# Mutating an antibody Fv against a GreA/GreB C-terminal domain protein

The site on this bacterial transcription elongation factor GreA/GreB C-terminal domain-containing protein posed a mixed chemical problem. A binder had to cover nonpolar proline, leucine and tryptophan side chains while accommodating polar loops and charges of both signs. All structures and binding effects described here came from computation rather than experiment.

Target: MNTENLLIKKTDFEKISHLVSQNNSDLAALLDEELQRASIVEDGELPVDVASMNSTISFVDLDAKKEQTVTLVYPHEASLEENKVSILAPIGAALIGLRVGQSIKWPLPNGKNRNLQVTAVNS

Starting Fv: VH: QVELVQSGAEVKKPGESLKISCKGSGYDFTDYGIGWVRQAPGKGLEWMGIIDPLDSATRYSPSFQGQVTISADKSISTAYLQWSSLKASDTAMYYCATLTELAYVLEYWGQGTLVTVSS VL: DIALTQPASVSGSPGQSITISCTGTSSDVGRFYLVSWYQQHPGKAPKLMIYDVSIRRSGVSNRFSGSKSGNTASLTISGLQAEDEADYYCSSFLFRKYRIVFGGGTKLTVL

The predicted pose of the binder on its target:
């Protein structure tokens, strides 16, 4: 599915790499693999429409045409009530580095994959 | 805010049918999956299955496949759990709960519906 | 299939810290980060306390903490109080099976 290198700013790369090195879950290992293929840019060089840590990301379910908005955060800042998702949660790991217009497949507990397209990123 | 209200307790005999309900309020009903959890008297929690109210896609735990029907009517914000022929072993508390795909957890729970099946 | 193993019971005195373990027994559960904890008082519905191993739900006391090492997740309750007496269930989502599983539950008694 993901055929492009992750585009990530340097400070995010460093913090997330540290976090995954201390975590032995399968998701942390997969995220670490994505980080090893990342294109790292200086913080000021990251395009404004690319999701980074603390970005608020809006996306639409392409099948249902329903919009959602989440904020991508570190684990200690996560809050279901505030739609703040951890980088170590499945949706958080899938969102980092996405650009407006890009889509991901997102697994649902009913056995389906939801098609989600990023419509906005606000840092 | 988010609230799930389940239908009242039921006393049934083996072989009878039953449909219990779980009504959501305080949110857009299609924003969350609705899962069903069984708890037999004095026992632990068992996952039964889930429905996505948006398109009625369902998935059952293998232990419950063919044993119950999960359905939903999004026009009245209600999910259902249904048996065509109850057994005494179906005696349990049944909970509905919202599942958020952001964390894959059961965030808000109904109060439970006690189903008693006895001769 | 996948099992989450919990001790049947744990006890502690007011003010103590106790830990409830939850051990996965399958590669599908192995090193997963998706462990959550539910508290259930007698006659009440379960309540989500902790998700994603260590993240407390809003309104949950910081006396509750979660951690994981290898295939074992732990719920720690510090400064134990009488109201903490309840059943505790760990749970995980199995991505390859598209299914939630629960541990067998642990009854916490506060002596």

Numbering is sequential along each chain. Binder residues are marked VH or VL, and unmarked residues belong to the target.

## Mutant 1

This mutant had serine in place of VH Asp52, which grazed Leu108, Asn110 and Arg114, and phenylalanine in place of VH Leu99, which lay against Pro109. As a result, predicted affinity was lost relative to the starting design. The phenylalanine still met Pro109, while the serine only brushed Asn110. Removing a negative charge near Arg114 may have contributed.

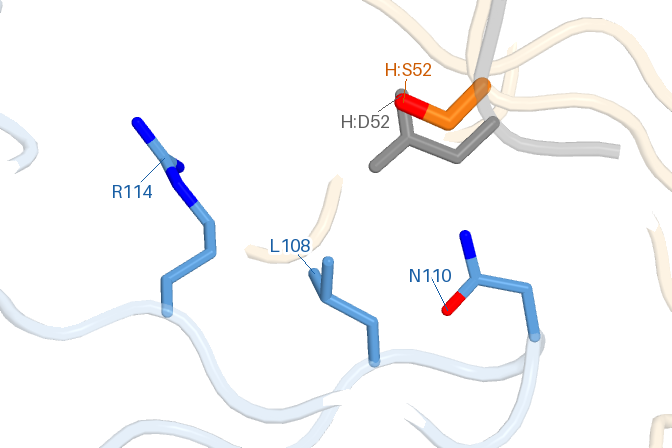
Serine in place of VH Asp52 near Leu108, Asn110 and Arg114, with the old side chain gray, the new one orange and the target blue. Only one of the repeated predictions is pictured each time, with dashes for its possible hydrogen bonds; some don't hold up in repeat predictions, and the text doesn't count them.

## Mutant 2

Leucine was put in place of VH Gly33, a CDR-H1 residue without consistent target contact. Predicted binding went up, making this the best design so far. The leucine rested against Pro109 and Asn110, and the VH Ala57 backbone gained a hydrogen bond to Asn110. The added side chain probably filled empty space beside this target loop.

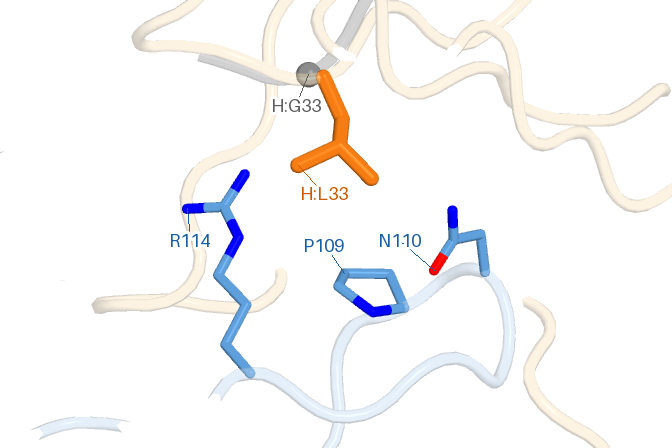
Leucine in place of VH Gly33, with Pro109, Asn110 and Arg114.

## Mutant 3

Tyrosine stood in place of VH Leu33, which touched Pro109 and Asn110, and tryptophan in place of VH Arg59, which touched Asn110. Computed affinity turned out far lower. The tryptophan reached both residues, but the tyrosine merely skimmed Leu108 and Arg114, and VH Asp52 lost a salt bridge to Arg114. The two rings may have crowded the loop.

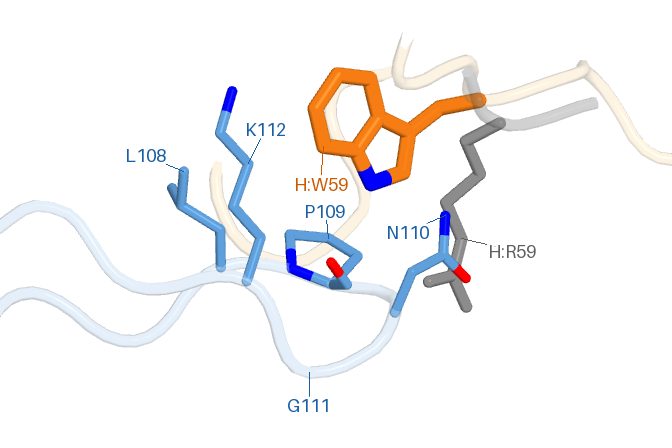
Tryptophan in place of VH Arg59, with Leu108 through Lys112.

## Mutant 4

The mutations were leucine in place of framework residue VL Tyr51, which contacted Leu80 and hydrogen-bonded to its backbone, and phenylalanine in place of VL Tyr98, which met Pro109 and Gly111. The pair hurt predicted binding. The leucine touched Leu80 without the hydrogen bond, the phenylalanine met Pro107 and Gly111, and VH salt bridges to Lys66 and Arg114 disappeared. Either missing hydroxyl could have mattered.

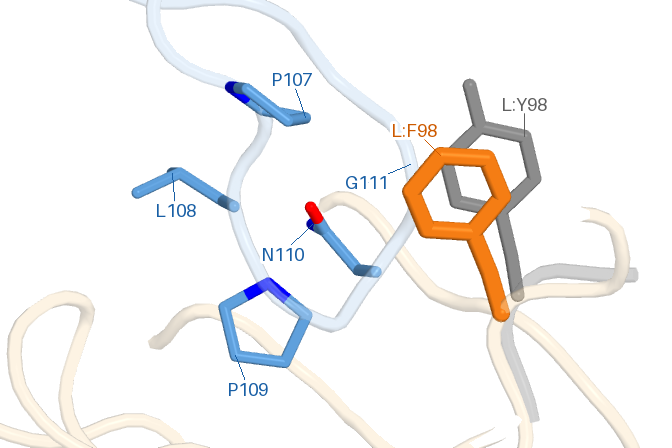
Phenylalanine in place of VL Tyr98, with Pro107 through Gly111.

## Mutant 5

Glycine went in place of VH Ala57, which touched Lys112 and bonded through its backbone to Asn110, and valine in place of VH Ala103, which grazed Leu80. Modelled affinity increased, and both mutations were carried forward. The glycine kept the hydrogen bond, and the valine still only grazed Leu80, so direct contacts did not explain the gain. CDR-H3 may have settled better, since VH Leu102 now lay against Trp106 and VH Tyr104 against Pro107.

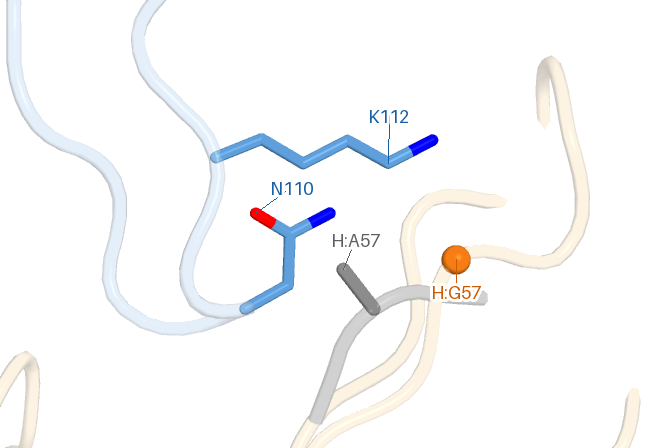
Glycine in place of VH Ala57, with Asn110 and Lys112.

## Mutant 6

Tryptophan was tried in place of VH Tyr104, which leaned on Trp106 and Pro107 and hydrogen-bonded to both, the latter at its backbone. With this mutation, the target was predicted to be held far more weakly. The indole spread over Pro90 and Pro107 through Pro109 but made neither hydrogen bond. More nonpolar surface apparently could not make up for the tyrosine's fit and polar contacts.

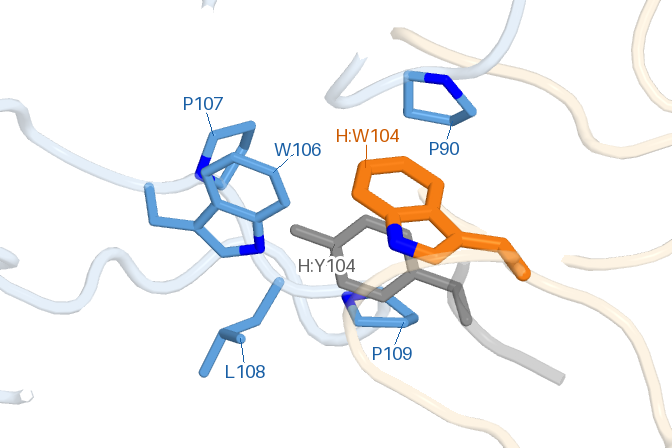
Tryptophan in place of VH Tyr104, with Pro90 and Trp106 through Pro109.

## Mutant 7

This mutant carried aspartate in place of VH Leu33, then touching Leu108 and Asn110, and phenylalanine in place of VH Tyr104, the partner of Trp106 and Pro107. As a result, much predicted affinity was lost. The aspartate hardly reached Pro109, and the phenylalanine contacted Pro90, Trp106 and Pro107 without hydrogen bonds. Both a charge beside nonpolar residues and the missing hydroxyl were plausible costs.

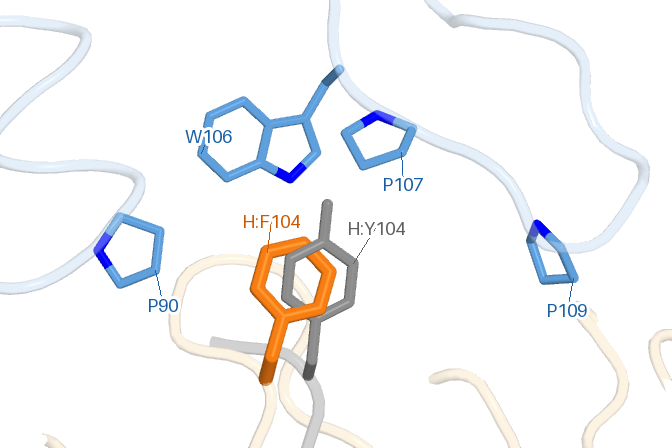
Phenylalanine in place of VH Tyr104, with Pro90, Trp106, Pro107 and Pro109.

## Mutant 8

Tryptophan in place of VH Leu33, which met Leu108 and Asn110, accompanied alanine in place of VL Tyr51, which met Leu80. Computed binding went down sharply. No reliable bound structure emerged, so crowding by the tryptophan or a gap beside Leu80 remained conjecture.

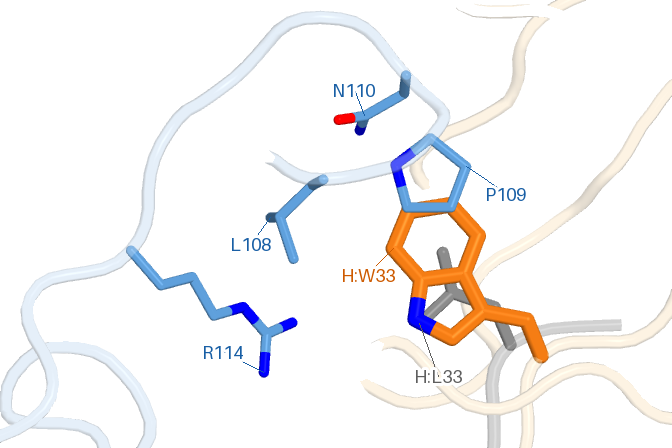
Tryptophan in place of VH Leu33, with Leu108, Pro109, Asn110 and Arg114.

## Mutant 9

Glycine stood in place of VH Glu101, which touched Leu108, formed a salt bridge with Arg114 and bonded through its backbone to Trp106. Phenylalanine also went in place of VH Tyr104, beside Trp106 and Pro107. Predicted affinity turned out lower. The glycine retained only the backbone bond, and the phenylalanine met Trp106 and Pro109 without hydrogen bonding. Lost side-chain interactions at either position could have been responsible.

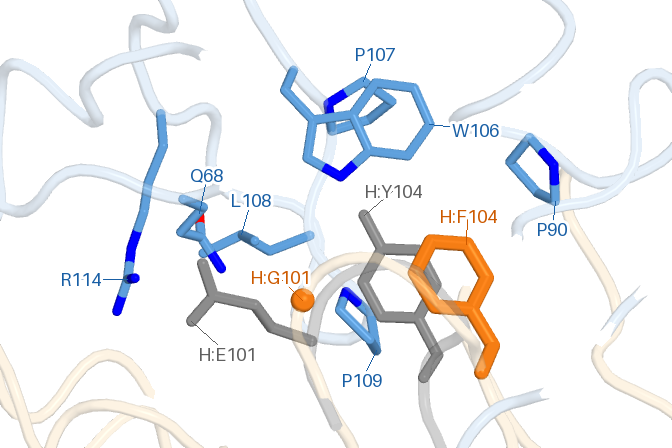
Glycine in place of VH Glu101 and phenylalanine in place of VH Tyr104, with Trp106 through Pro109 and Arg114.

## Mutant 10

Tyrosine was put in place of VH Gly57, whose backbone bonded to Asn110, and tryptophan in place of VL Phe93, which covered Leu108 and Pro109. Together they hurt modelled binding badly. The tyrosine kept the bond and added contact with Asn110 and Lys112, but the tryptophan touched only Pro109, and VH Leu102 left Trp106. The extra bulk may have disturbed neighboring packing.

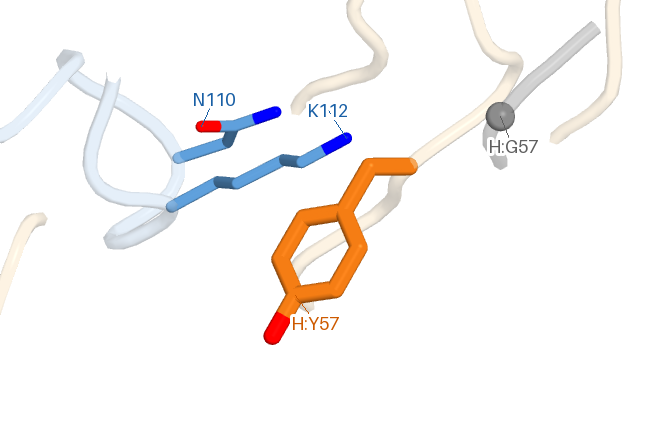
Tyrosine in place of VH Gly57, with Asn110 and Lys112.

## Mutant 11

Lysine went in place of VH Glu101, which engaged Trp106, Leu108 and Arg114, and aspartate in place of VL Tyr33, which by then had no stable contact. Predicted affinity increased, and this became the best design so far.

The aspartate lay against Ser25 and Asp26 and hydrogen-bonded to the backbone of Asp26 and Leu27, while the lysine touched Leu108. VH Leu102 gained a backbone-to-backbone bond with Ile91, although VH Tyr104 lost its bond to Trp106. The gains apparently outweighed a lost salt bridge and like charges near Asp26 and Arg114, but neither mutation could be credited alone.

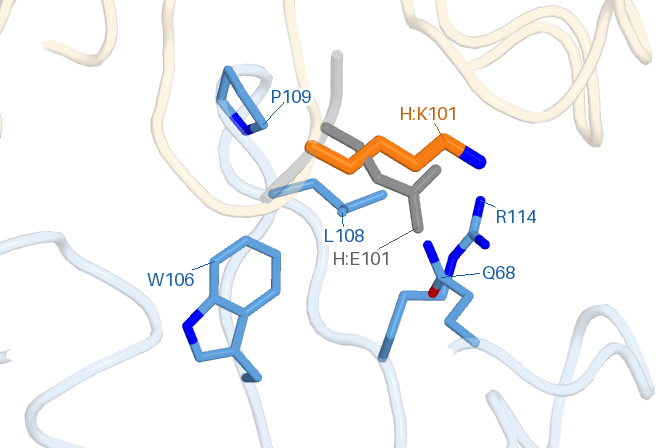
Lysine in place of VH Glu101, with Gln68, Trp106, Leu108, Pro109 and Arg114.

## Mutant 12

Isoleucine stood in place of both VH Tyr104 and VL Tyr98. The former had covered Pro90, Trp106, Leu108 and Pro109 and bonded to the Pro107 backbone, and the latter had lined Pro107 and Pro109 through Gly111. The target was predicted to be held more weakly. The VH isoleucine only brushed Pro109 and the VL isoleucine kept just Gly111, suggesting that these shorter, branched side chains lacked the necessary reach.

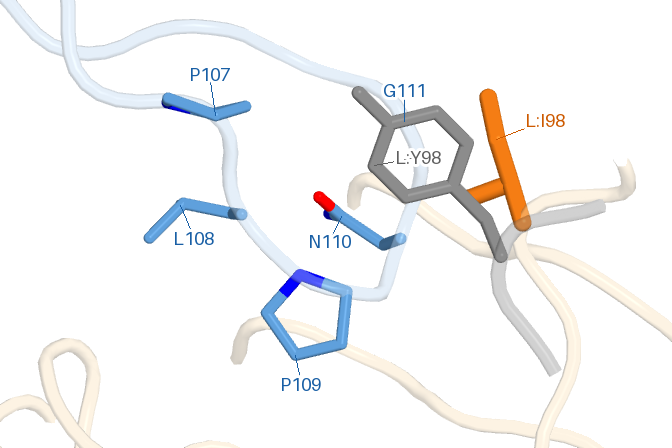
Isoleucine in place of VL Tyr98, with Pro107 through Gly111.

## Mutant 13

This mutant had valine in place of VH Leu33, which touched Pro109 and Asn110, and serine in place of VH Asp55, which formed salt bridges with Lys112 and Arg114. The result was a large loss of computed affinity. The valine reached only Pro109, and the serine scarcely met Asn110. Losing the salt bridges was a likely cost, although the shorter valine may have added to it.

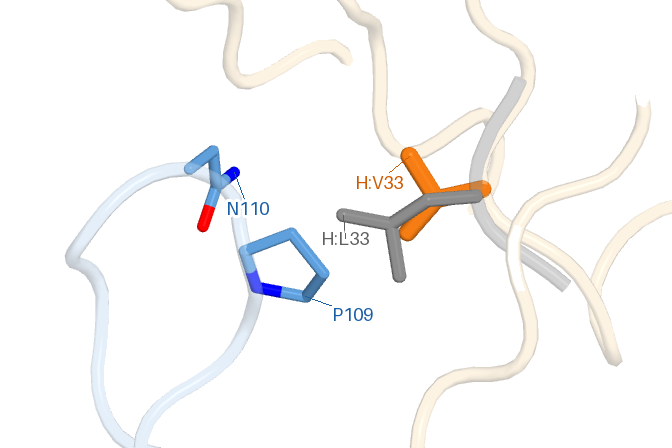
Valine in place of VH Leu33, with Pro109 and Asn110.

## Mutant 14

Valine was tried in place of VH Lys101, which lay against Leu108 near Arg114. Predicted binding went down. The valine kept the Leu108 contact and hydrogen bonds to Trp106 returned, but VH Leu102 lost its bond to Ile91 and VH Val103 its contact with Val85. Despite its charge, lysine may have supported a better arrangement of CDR-H3.

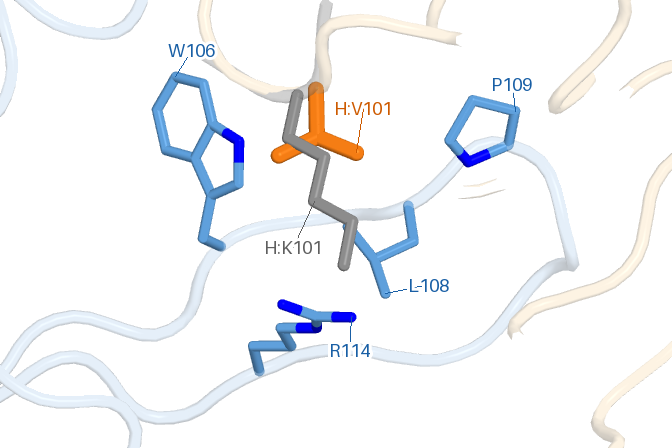
Valine in place of VH Lys101, with Trp106, Leu108, Pro109 and Arg114.

## The best design and what the predictions favored

Mutant 11 was the best overall, with far better predicted binding than the start. It had acquired VH Leu33, VH Gly57, VH Lys101, VH Val103 and VL Asp33.

Final Fv: VH: QVELVQSGAEVKKPGESLKISCKGSGYDFTDYLIGWVRQAPGKGLEWMGIIDPLDSGTRYSPSFQGQVTISADKSISTAYLQWSSLKASDTAMYYCATLTKLVYVLEYWGQGTLVTVSS VL: DIALTQPASVSGSPGQSITISCTGTSSDVGRFDLVSWYQQHPGKAPKLMIYDVSIRRSGVSNRFSGSKSGNTASLTISGLQAEDEADYYCSSFLFRKYRIVFGGGTKLTVL

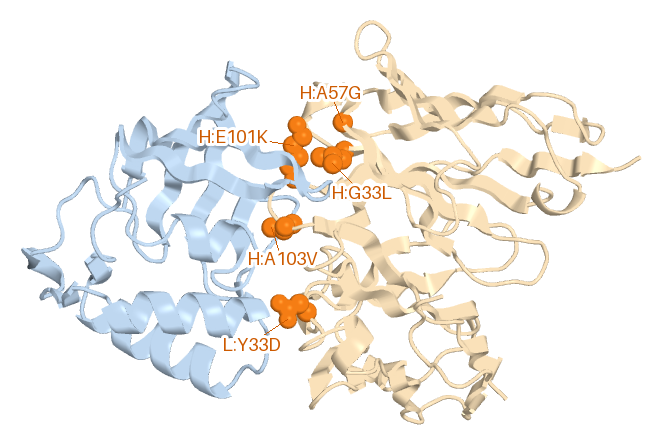
The final complex, with the target pale blue, the binder pale orange and side chains that differ from the start as orange spheres.

The predictions favored close packing around Trp106 through Gly111. The clearest evidence was for a medium-sized aliphatic side chain, VH Leu33, and for VH Tyr104, which combined an aromatic ring with a hydrogen bond to the Pro107 backbone. VL Phe93 and VL Tyr98 added aromatic cover, while VH Leu102 met the nonpolar Phe59, Ile91 and Trp106. Next to it, VH Lys101 was preferred to valine.

Around this core, the favored design set acidic side chains against basic ones: VH Asp28 and VH Asp31 at Lys66, VH Asp52 at Arg114, and VH Asp55 at Lys112 and Arg114. VL Tyr51 covered Leu80, and VL Asp33 supplied hydrogen-bond acceptors for the target backbone.

The predictions argued against replacing VH Tyr104. On the weaker evidence of paired mutations, they also disfavored aromatic, acidic or shorter replacements for VH Leu33, larger rings around the Pro109 loop, and removal of the CDR-H2 aspartates. A nearby like charge was not by itself a reason to reject a mutation.